Antibody variants against the phosphocarrier protein HPr

The target is the bacterial phosphocarrier protein HPr: MTAQNLFEKDLTIVNQRGLHARASAKMVKLVETFEADVQVSKDGQTVGGTSIMGLMMLAASPGCCIRVCVSGQEAQAALDAISELVESGFGETD

The starting antibody Fv, numbered sequentially along each chain, is: VH: QITLKESGPTLVKPTQTLTLTCTFSGFSRSTGGYADSWIRQPPGKALEWLALINRRGNKDNNPSLKSRLTVTKDTSKNQVVLTMTNMDPVDTATYYCARQKYFQGPEYWGQGTLVTVSS VL: DIQMTQSPSSLSTSVGDRVTITCRASQGIYKYLAWYQQKPGKAPKLLIYEASKLQSGVASRFSGSGSGTDFTFTISSLQPEDVATYFCQQLDDYPLTFGQGTKLEIK

Predicted complex (target, then binder):
Amino acid sequence: MTAQNLFEKDLTIVNQRGLHARASAKMVKLVETFEADVQVSKDGQTVGGTSIMGLMMLAASPGCCIRVCVSGQEAQAALDAISELVESGFGETD
Amino acid sequence: QITLKESGPTLVKPTQTLTLTCTFSGFSRSTGGYADSWIRQPPGKALEWLALINRRGNKDNNPSLKSRLTVTKDTSKNQVVLTMTNMDPVDTATYYCARQKYFQGPEYWGQGTLVTVSS
Amino acid sequence: DIQMTQSPSSLSTSVGDRVTITCRASQGIYKYLAWYQQKPGKAPKLLIYEASKLQSGVASRFSGSGSGTDFTFTISSLQPEDVATYFCQQLDDYPLTFGQGTKLEIK
């Protein structure tokens, strides 16, 4: 219930299409493999890291900052993996 | 450090069901972010991806094999099981299990087991 | 299904030569491509992931490049132990298809 084991990081969207359907699906598939609770925030709006529609509704475009907050047994590993995926542009950037 | 081993029959008759088990050893459960896959290779031919299952039990199967494939996992035994129905001689191949991080491809492979389908 | 076409199907070259193998996808797969080395009687070994990232423990003479549909795998200076068949695999969409392989020999 508390945020005592909360890990968080601000990440910049670098792929041209941002958090569109394909990118959001890749994030959800990744998040589902960790024993961790993931929340993603932009401009005061917070959505779950396992919601494709939620991630798309953030409307994150190139240059936007999203905040990823993670808690749970594998929180650090999940945050590291999510950071790598986002910073790689979901494999979409050269 | 992680070891994968395929086990099951090496000879199967046409129409029979093949069941192969992949047993993992040396693996730490705390290393989330992985999925396990089955891949086969007919003698002298290309690799063919069959199925993938993540640690939450979500599955993806090769649609060319339709409903012939079932992949399951037994976390208490550190095992992933492939079941393939209605075997045919064209299914003769070496079958591998593997572990991969999502989107990066199989990093750890078993040694493979040759399954021959013949009368 | 995304089709992966490798070229050439085989090649024979000398120790120290630069080797280039290409892989073409039938549709865009962004950077979700891996390269494997397979020696006779052995399981494949992952060399390159995400088109250009070198797997841990893999020699620096191996490299990869490309995105979209056209990908290149390079061995900068061929060594005797590099005799093998090399495969690409796309990891963008299911089924996760492999190329047909390139058999590399030393003459």
């Amino acid at each position: 219930m508390t945020a005592q084991n909360l890990f968080e990081k601000d990440l910049t969207i670098v792929n041209q299409r941002g958090l569109h359907a394909r990118a959001s699906a890749k994030m959800v598939k990744l998040v589902e493999t960790f024993e961790a609770d993931v929340q993603v925030s932009k401009d005061g709006q917070t959505v779950g890291g396992t919601s494709i529609m939620g991630l798309m509704m953030l409307a994150a475009s190139p240059g936007c900052c999203i905040r990823v907050c993670v808690s749970g047994q594998e929180a650090q590993a999940a945050l590291d993996a999510i950071s790598e995926l986002v910073e790689s542009g979901f494999g979409e950037t050269d | 450090q992680i070891t994968l081993k395929e086990s099951g029959p090496t000879l199967v008759k046409p129409t029979q069901t093949l069941t192969l088990t992949c047993t993992f050893s040396g693996f730490s459960r705390s290393t989330g972010g992985y999925a396990d896959s089955w891949i086969r290779q007919p003698p002298g031919k290309a690799l063919e991806w069959l199925a993938l299952i993540n640690r939450r039990g979500n599955k993806d199967n090769n649609p060319s094999l339709k409903s012939r494939l079932t992949v399951t996992k037994d976390t208490s035994k550190n095992q992933v099981v492939l079941t393939m129905t209605n075997m045919d001689p064209v299914d003769t191949a070496t079958y591998y299990c593997a572990r991969q991080k999502y989107f990066q491809g199989p990093e750890y492979w078993g040694q493979g087991t040759l399954v021959t389908v013949s009368s | 299904d995304i089709q992966m076409t490798q070229s050439p199907s085989s090649l024979s070259t000398s120790v120290g030569d630069r080797v280039t193998i290409t892989c073409r996808a039938s549709q865009g797969i962004y950077k979700y491509l891996a390269w494997y080395q397979q020696k006779p009687g052995k399981a494949p070994k992952l060399l390159i992931y995400e088109a250009s990232k070198l797997q841990s423990g893999v020699a620096s003479r191996f490299s990869g490049s490309g995105s979209g549909t056209d990908f290149t795998f390079t061995i900068s200076s061929l060594q005797p132990e590099d005799v093998a068949t090399y495969f690409c695999q796309q990891l963008d969409d299911y089924p996760l298809t492999f190329g047909q392989g390139t058999k590399l020999e030393i003459k």

All structures here are modeled, so every effect on binding is a prediction rather than a measurement.

The first variant combines heavy-chain G32E and R56Y with light-chain L91Y, and is predicted to be highly unfavorable for binding. In the parent, the best design so far, heavy-chain R56 hydrogen-bonds to the backbone of target E32 and F34, while the other two residues only graze HPr. The variant cannot be placed reliably on the target, and no single edit can be blamed.

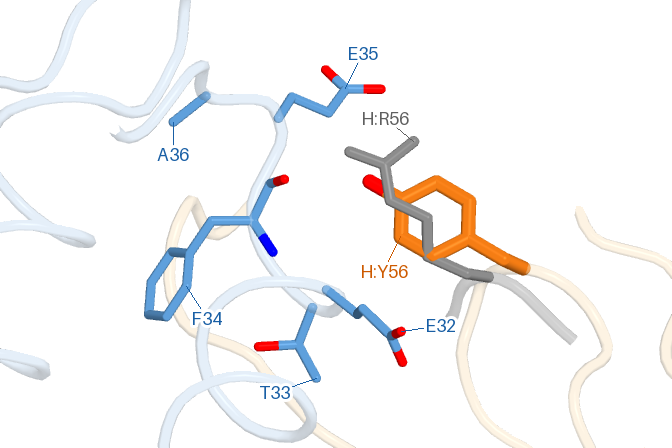
Heavy-chain R56Y is laid onto the parent's pose near target E32 and F34, with the old side chain gray, the new one orange and target residues blue. Dashes in these pictures mark polar contacts in a single prediction; the text goes by what most predictions agree on, which may be fewer bonds.

Light-chain Y30H leaves predicted affinity about as it is. Tyrosine lies against target R22, G91 and E92, and histidine keeps the latter two contacts, so packing against R22 seems dispensable. The parent is retained.

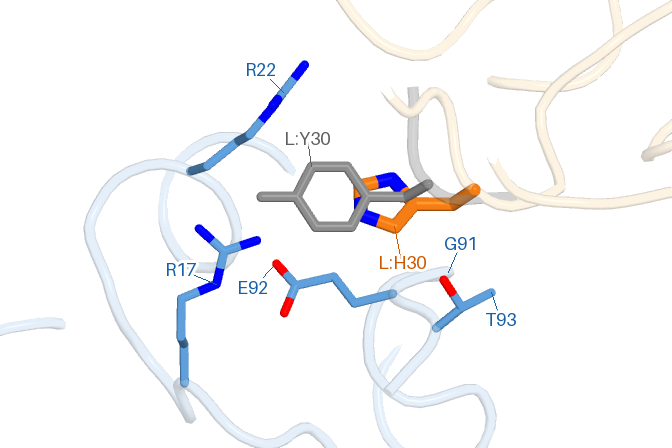
Light-chain Y30H is shown with target R22, G91 and E92.

The model suggests that light-chain D92K leaves affinity far lower than before. Aspartate forms salt bridges with target R22 and K26, whereas the lysine variant has no dependable bound structure. A positive charge probably turns attraction to this basic patch into repulsion.

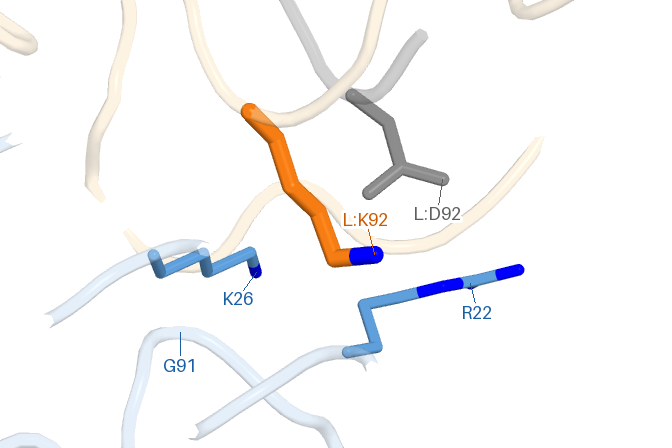
Light-chain D92K is shown with target R22 and K26.

Light-chain K31L is predicted to be favorable for binding. Lysine rests against target G91, which leucine hardly reaches. Elsewhere, heavy-chain F103 gains contact with target L85, and heavy-chain G33 loses a bond between its backbone and that of target T33. The local contacts do not explain the gain. This variant becomes the parent.

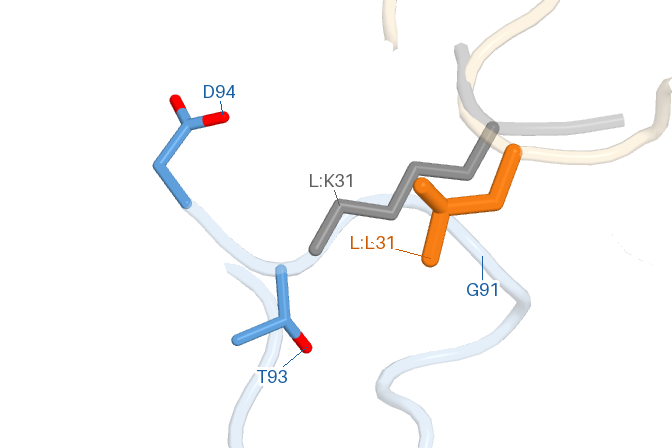
Light-chain K31L is shown with target G91 and T93.

Heavy-chain G33A with light-chain L91F and Y94F greatly weakens predicted affinity. In the parent, the glycine backbone hydrogen-bonds to target T33, and the two light-chain residues brush target K26 and K29. With no trustworthy pose for the variant, the cause remains unresolved.

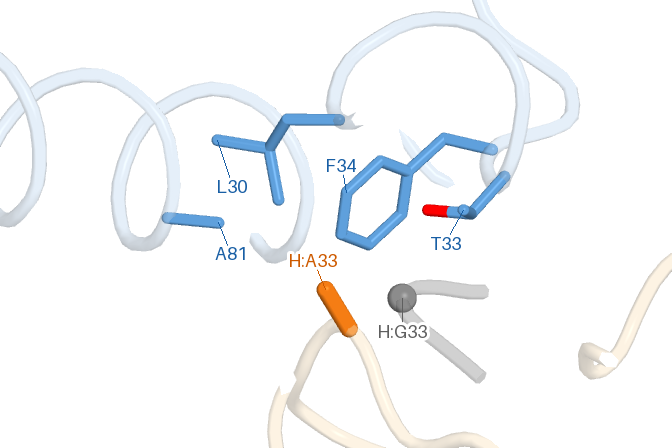
Heavy-chain G33A is shown with target L30, T33 and F34.

The model suggests that heavy-chain G32Y and D60W with light-chain D92E leave affinity much lower. The original residues supply, respectively, a backbone hydrogen bond to target E74, a salt bridge to target K29, and salt bridges to target R22 and K26. No convincing complex emerges, and any of the edits could be responsible.

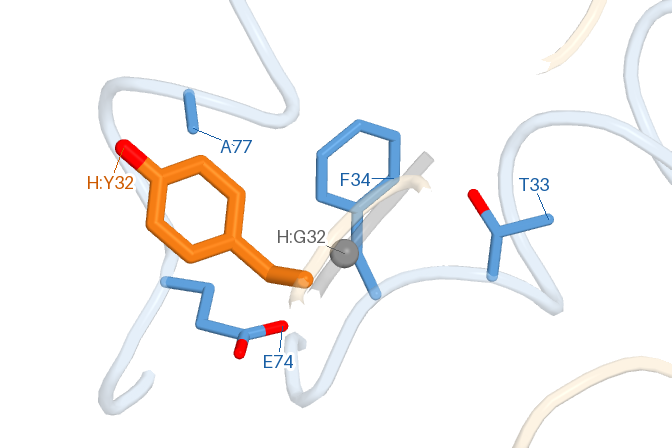
Heavy-chain G32Y is shown with target F34 and E74.

Light-chain Y30R is predicted to be unfavorable for binding. Arginine keeps tyrosine's contacts with target G91 and E92 and adds a salt bridge to the latter, but it also brings positive charge near target R22 and K26. Repulsion there plausibly outweighs the new attraction.

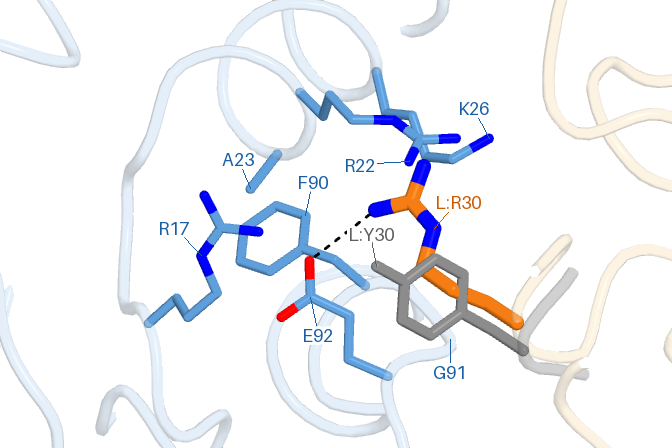
Light-chain Y30R is shown with target R22, K26 and E92.

Heavy-chain G33S weakens predicted affinity. Serine touches target F34, but glycine's backbone hydrogen bond to target T33 disappears, as does the bond from heavy-chain R56 to the backbone of target E32. This part of CDR-H1 may fit best without a side chain.

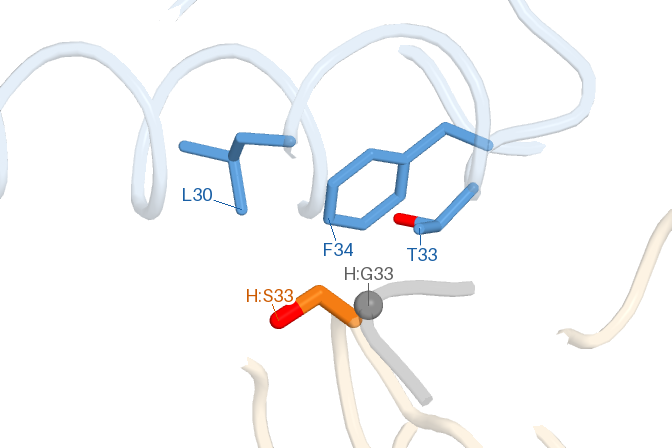
Heavy-chain G33S is shown with target T33 and F34.

The model suggests that heavy-chain N58G with light-chain L31K and D92H leaves affinity far lower. The pose shifts, and glycine lacks asparagine's hydrogen bond to target E32. The restored lysine pairs with target E84, while histidine trades the salt bridges to target R22 and K26 for hydrogen bonds to K26 and the G91 backbone. Losing those bridges is a likely cost, though the edits cannot be separated.

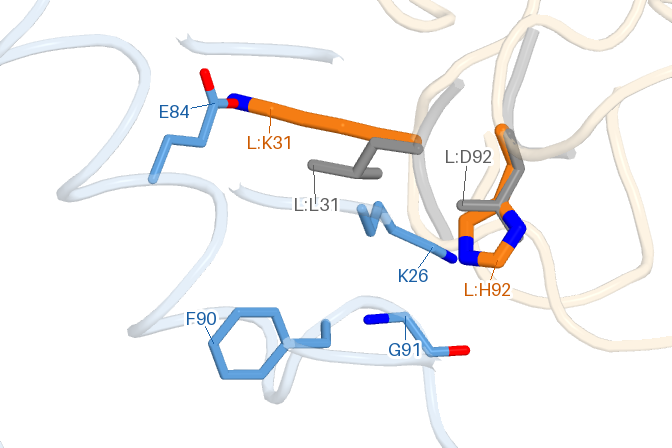
Light-chain D92H and L31K are shown with target K26, E84 and G91, with the parent laid onto the variant's pose.

Heavy-chain G32N is predicted to be unfavorable for binding. Asparagine settles against target F34 and E74, but glycine's backbone hydrogen bond to E74 is lost. In this parent, the added packing apparently does not repay that loss.

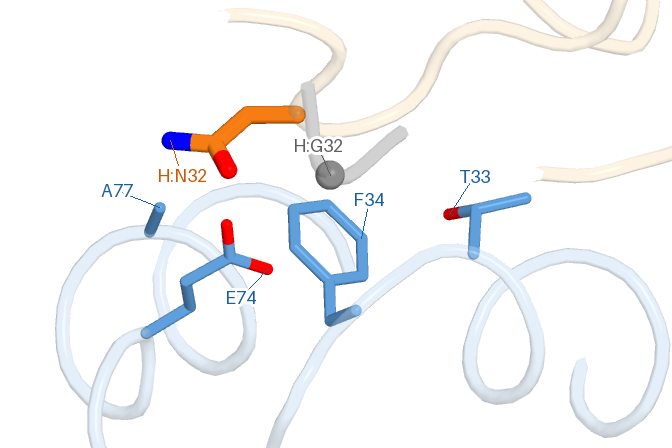
Heavy-chain G32N is shown with target F34 and E74.

Heavy-chain R55W leaves predicted affinity essentially unchanged. Arginine forms salt bridges with target E35 and E74. Tryptophan instead lies across target T33, F34 and E35 and hydrogen-bonds to the T33 backbone. These contacts seem to offset the lost charge pairs, and the parent keeps arginine.

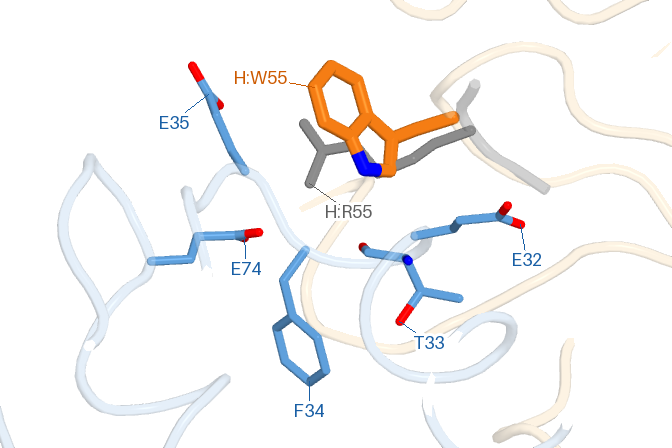
Heavy-chain R55W is shown with target T33, F34, E35 and E74.

The model suggests that heavy-chain G33H leaves affinity lower than before. Histidine finds no stable partner, and backbone hydrogen bonds from this position to target T33 and from heavy-chain G32 to target E74 are lost. As with serine, a side chain here appears to disturb the loop's fit.

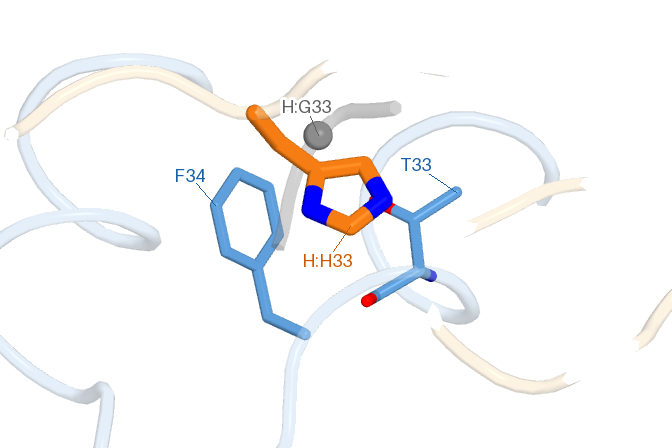
Heavy-chain G33H is shown with target T33 and F34.

Heavy-chain N54Y is predicted to be highly favorable for binding. Asparagine in this CDR-H2 position hydrogen-bonds to target E32, whereas tyrosine spreads over K29, E32 and T33 on the target helix. New backbone-to-backbone bonds join heavy-chain G33 and Y34 to target T33, and heavy-chain R55 to target E32, although some polar contacts, including a salt bridge to target E35, are lost. The broad ring probably helps seat both loops against the helix end. This variant becomes the parent.

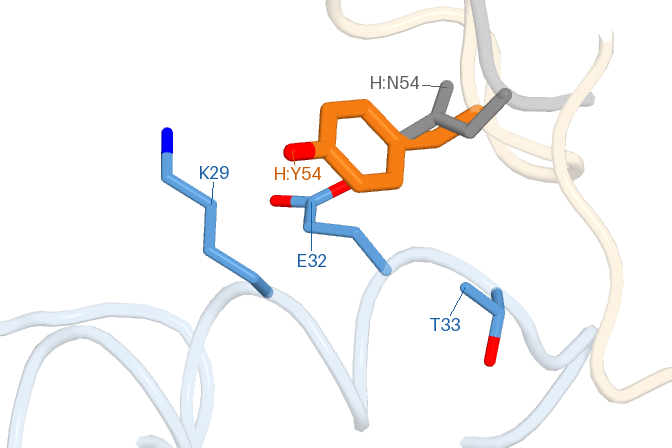
Heavy-chain N54Y is shown with target K29, E32 and T33.

Together, heavy-chain Y34F, Y54L and R56Y weaken predicted affinity. The pose shifts, though phenylalanine preserves the backbone bond to target T33. Leucine touches target K29 and E32 but misses T33, and the new tyrosine lacks arginine's bond to the backbone of target A36. Reduced coverage of the helix end may contribute, but no edit is isolated.

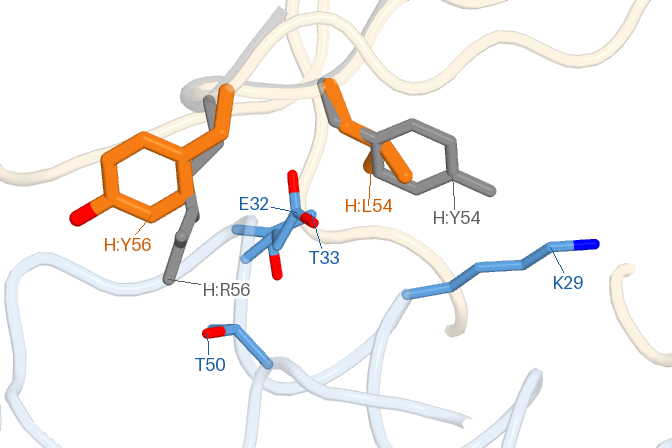
Heavy-chain R56Y and Y54L are shown with target K29, E32, T33 and T50, with the parent laid onto the variant's pose.

The model suggests that heavy-chain G32T, N58S and F103L leave affinity higher than before. Threonine nestles against target F34 and E74, and serine hydrogen-bonds to target E32 where asparagine only made contact. Leucine gives up most of phenylalanine's packing with target K26, L30 and L85. In this parent heavy-chain G32 already lacks its bond to target E74, so replacing it may cost less than it did with asparagine. The gain belongs to the set, and all three edits pass into the new parent.

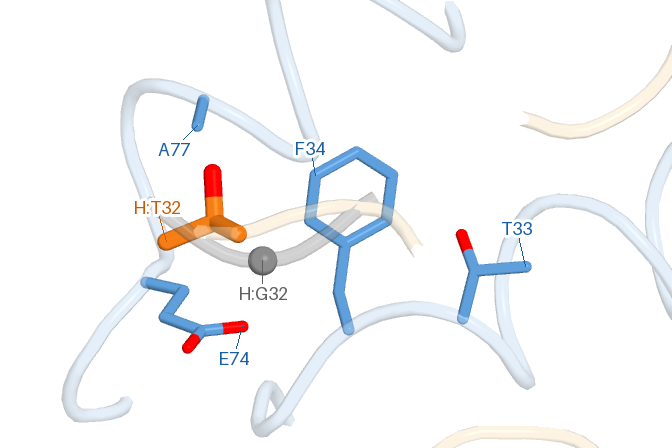
Heavy-chain G32T is shown with target F34 and E74.

Heavy-chain Y102M is predicted to be unfavorable for binding. This CDR-H3 tyrosine covers target K26, K29 and L30, while methionine reaches K29 and T33. Heavy-chain Y34 also loses its backbone bond to target T33. A flat ring likely covers this helix face better than a narrow, flexible chain.

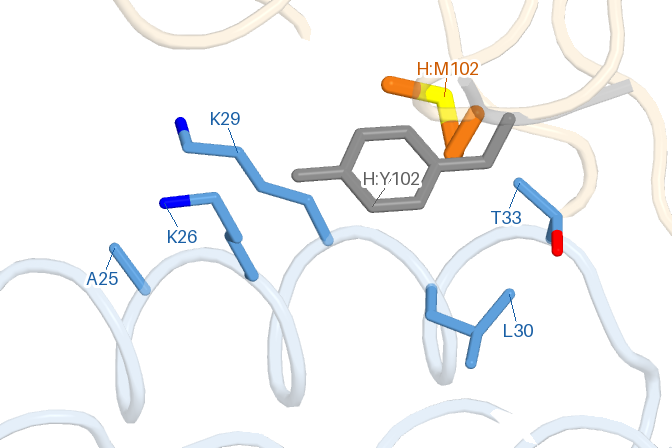
Heavy-chain Y102M is shown with target K26, K29, L30 and T33.

Light-chain Y30T leaves predicted affinity about as it is. Tyrosine now contacts only target G91, and threonine reaches both G91 and E92. As histidine also suggested, the position does not seem to need tyrosine. The edit is not carried forward.

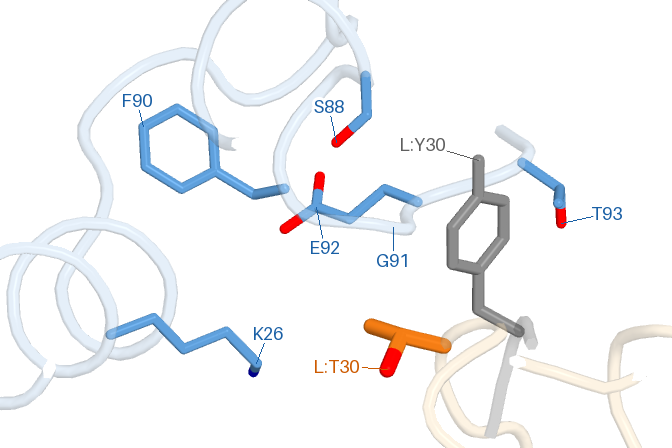
Light-chain Y30T is shown with target G91 and E92.

The model suggests that heavy-chain R56K leaves affinity roughly where it was. Lysine keeps arginine's bonds to the backbone of target E32 and A36 while losing its contacts with target F34 and E35. Either long, basic side chain appears adequate, and the parent stands.

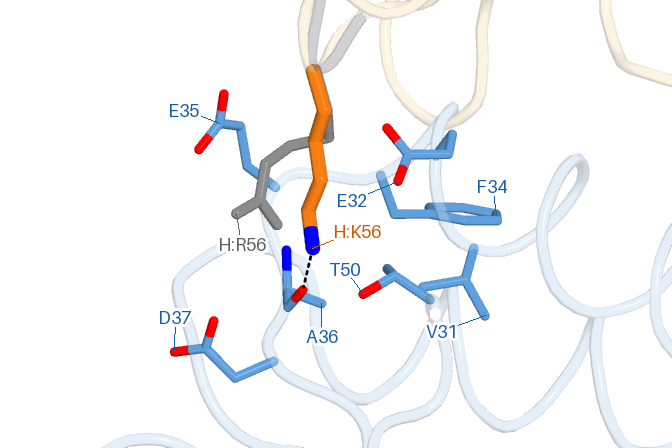
Heavy-chain R56K is shown with target E32, F34 and A36.

The best design overall carries heavy-chain G32T, N54Y, N58S and F103L with light-chain K31L, and is predicted to bind far better than the start, with a confidently modeled interface. Its sequence is: VH: QITLKESGPTLVKPTQTLTLTCTFSGFSRSTTGYADSWIRQPPGKALEWLALIYRRGSKDNNPSLKSRLTVTKDTSKNQVVLTMTNMDPVDTATYYCARQKYLQGPEYWGQGTLVTVSS VL: DIQMTQSPSSLSTSVGDRVTITCRASQGIYLYLAWYQQKPGKAPKLLIYEASKLQSGVASRFSGSGSGTDFTFTISSLQPEDVATYFCQQLDDYPLTFGQGTKLEIK

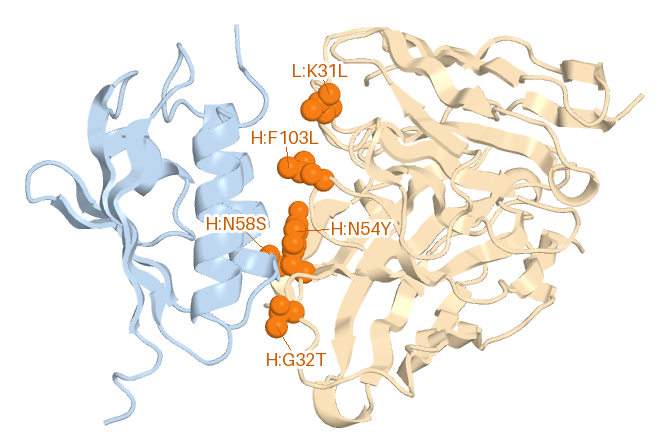
The final complex shows HPr in pale blue and the antibody in pale orange, with side chains that differ from the start as orange spheres.

Against HPr, the predictions favor aromatic coverage of the target helix from K26 to T33, supplied by tyrosines at heavy-chain 54 and 102. At the helix end they favor backbone hydrogen bonding, with glycine at heavy-chain 33 and arginine or lysine at heavy-chain 56. Heavy-chain 55 accepts arginine or tryptophan. Leucine is preferred to lysine at light-chain 31, while heavy-chain T32, S58 and L103 are supported only as a group.

The predictions also favor acidic partners for the basic side chains on that helix. Light-chain D92 pairs with target R22 and K26, light-chain D93 with target R22, and heavy-chain D60 with target K29, though only the first is tested alone. Light-chain 30 tolerates tyrosine, histidine or threonine. The edits to avoid are those that put positive charge at light-chain 30 or 92, add a side chain at heavy-chain 33, or trade the ring at heavy-chain 102 for a flexible chain.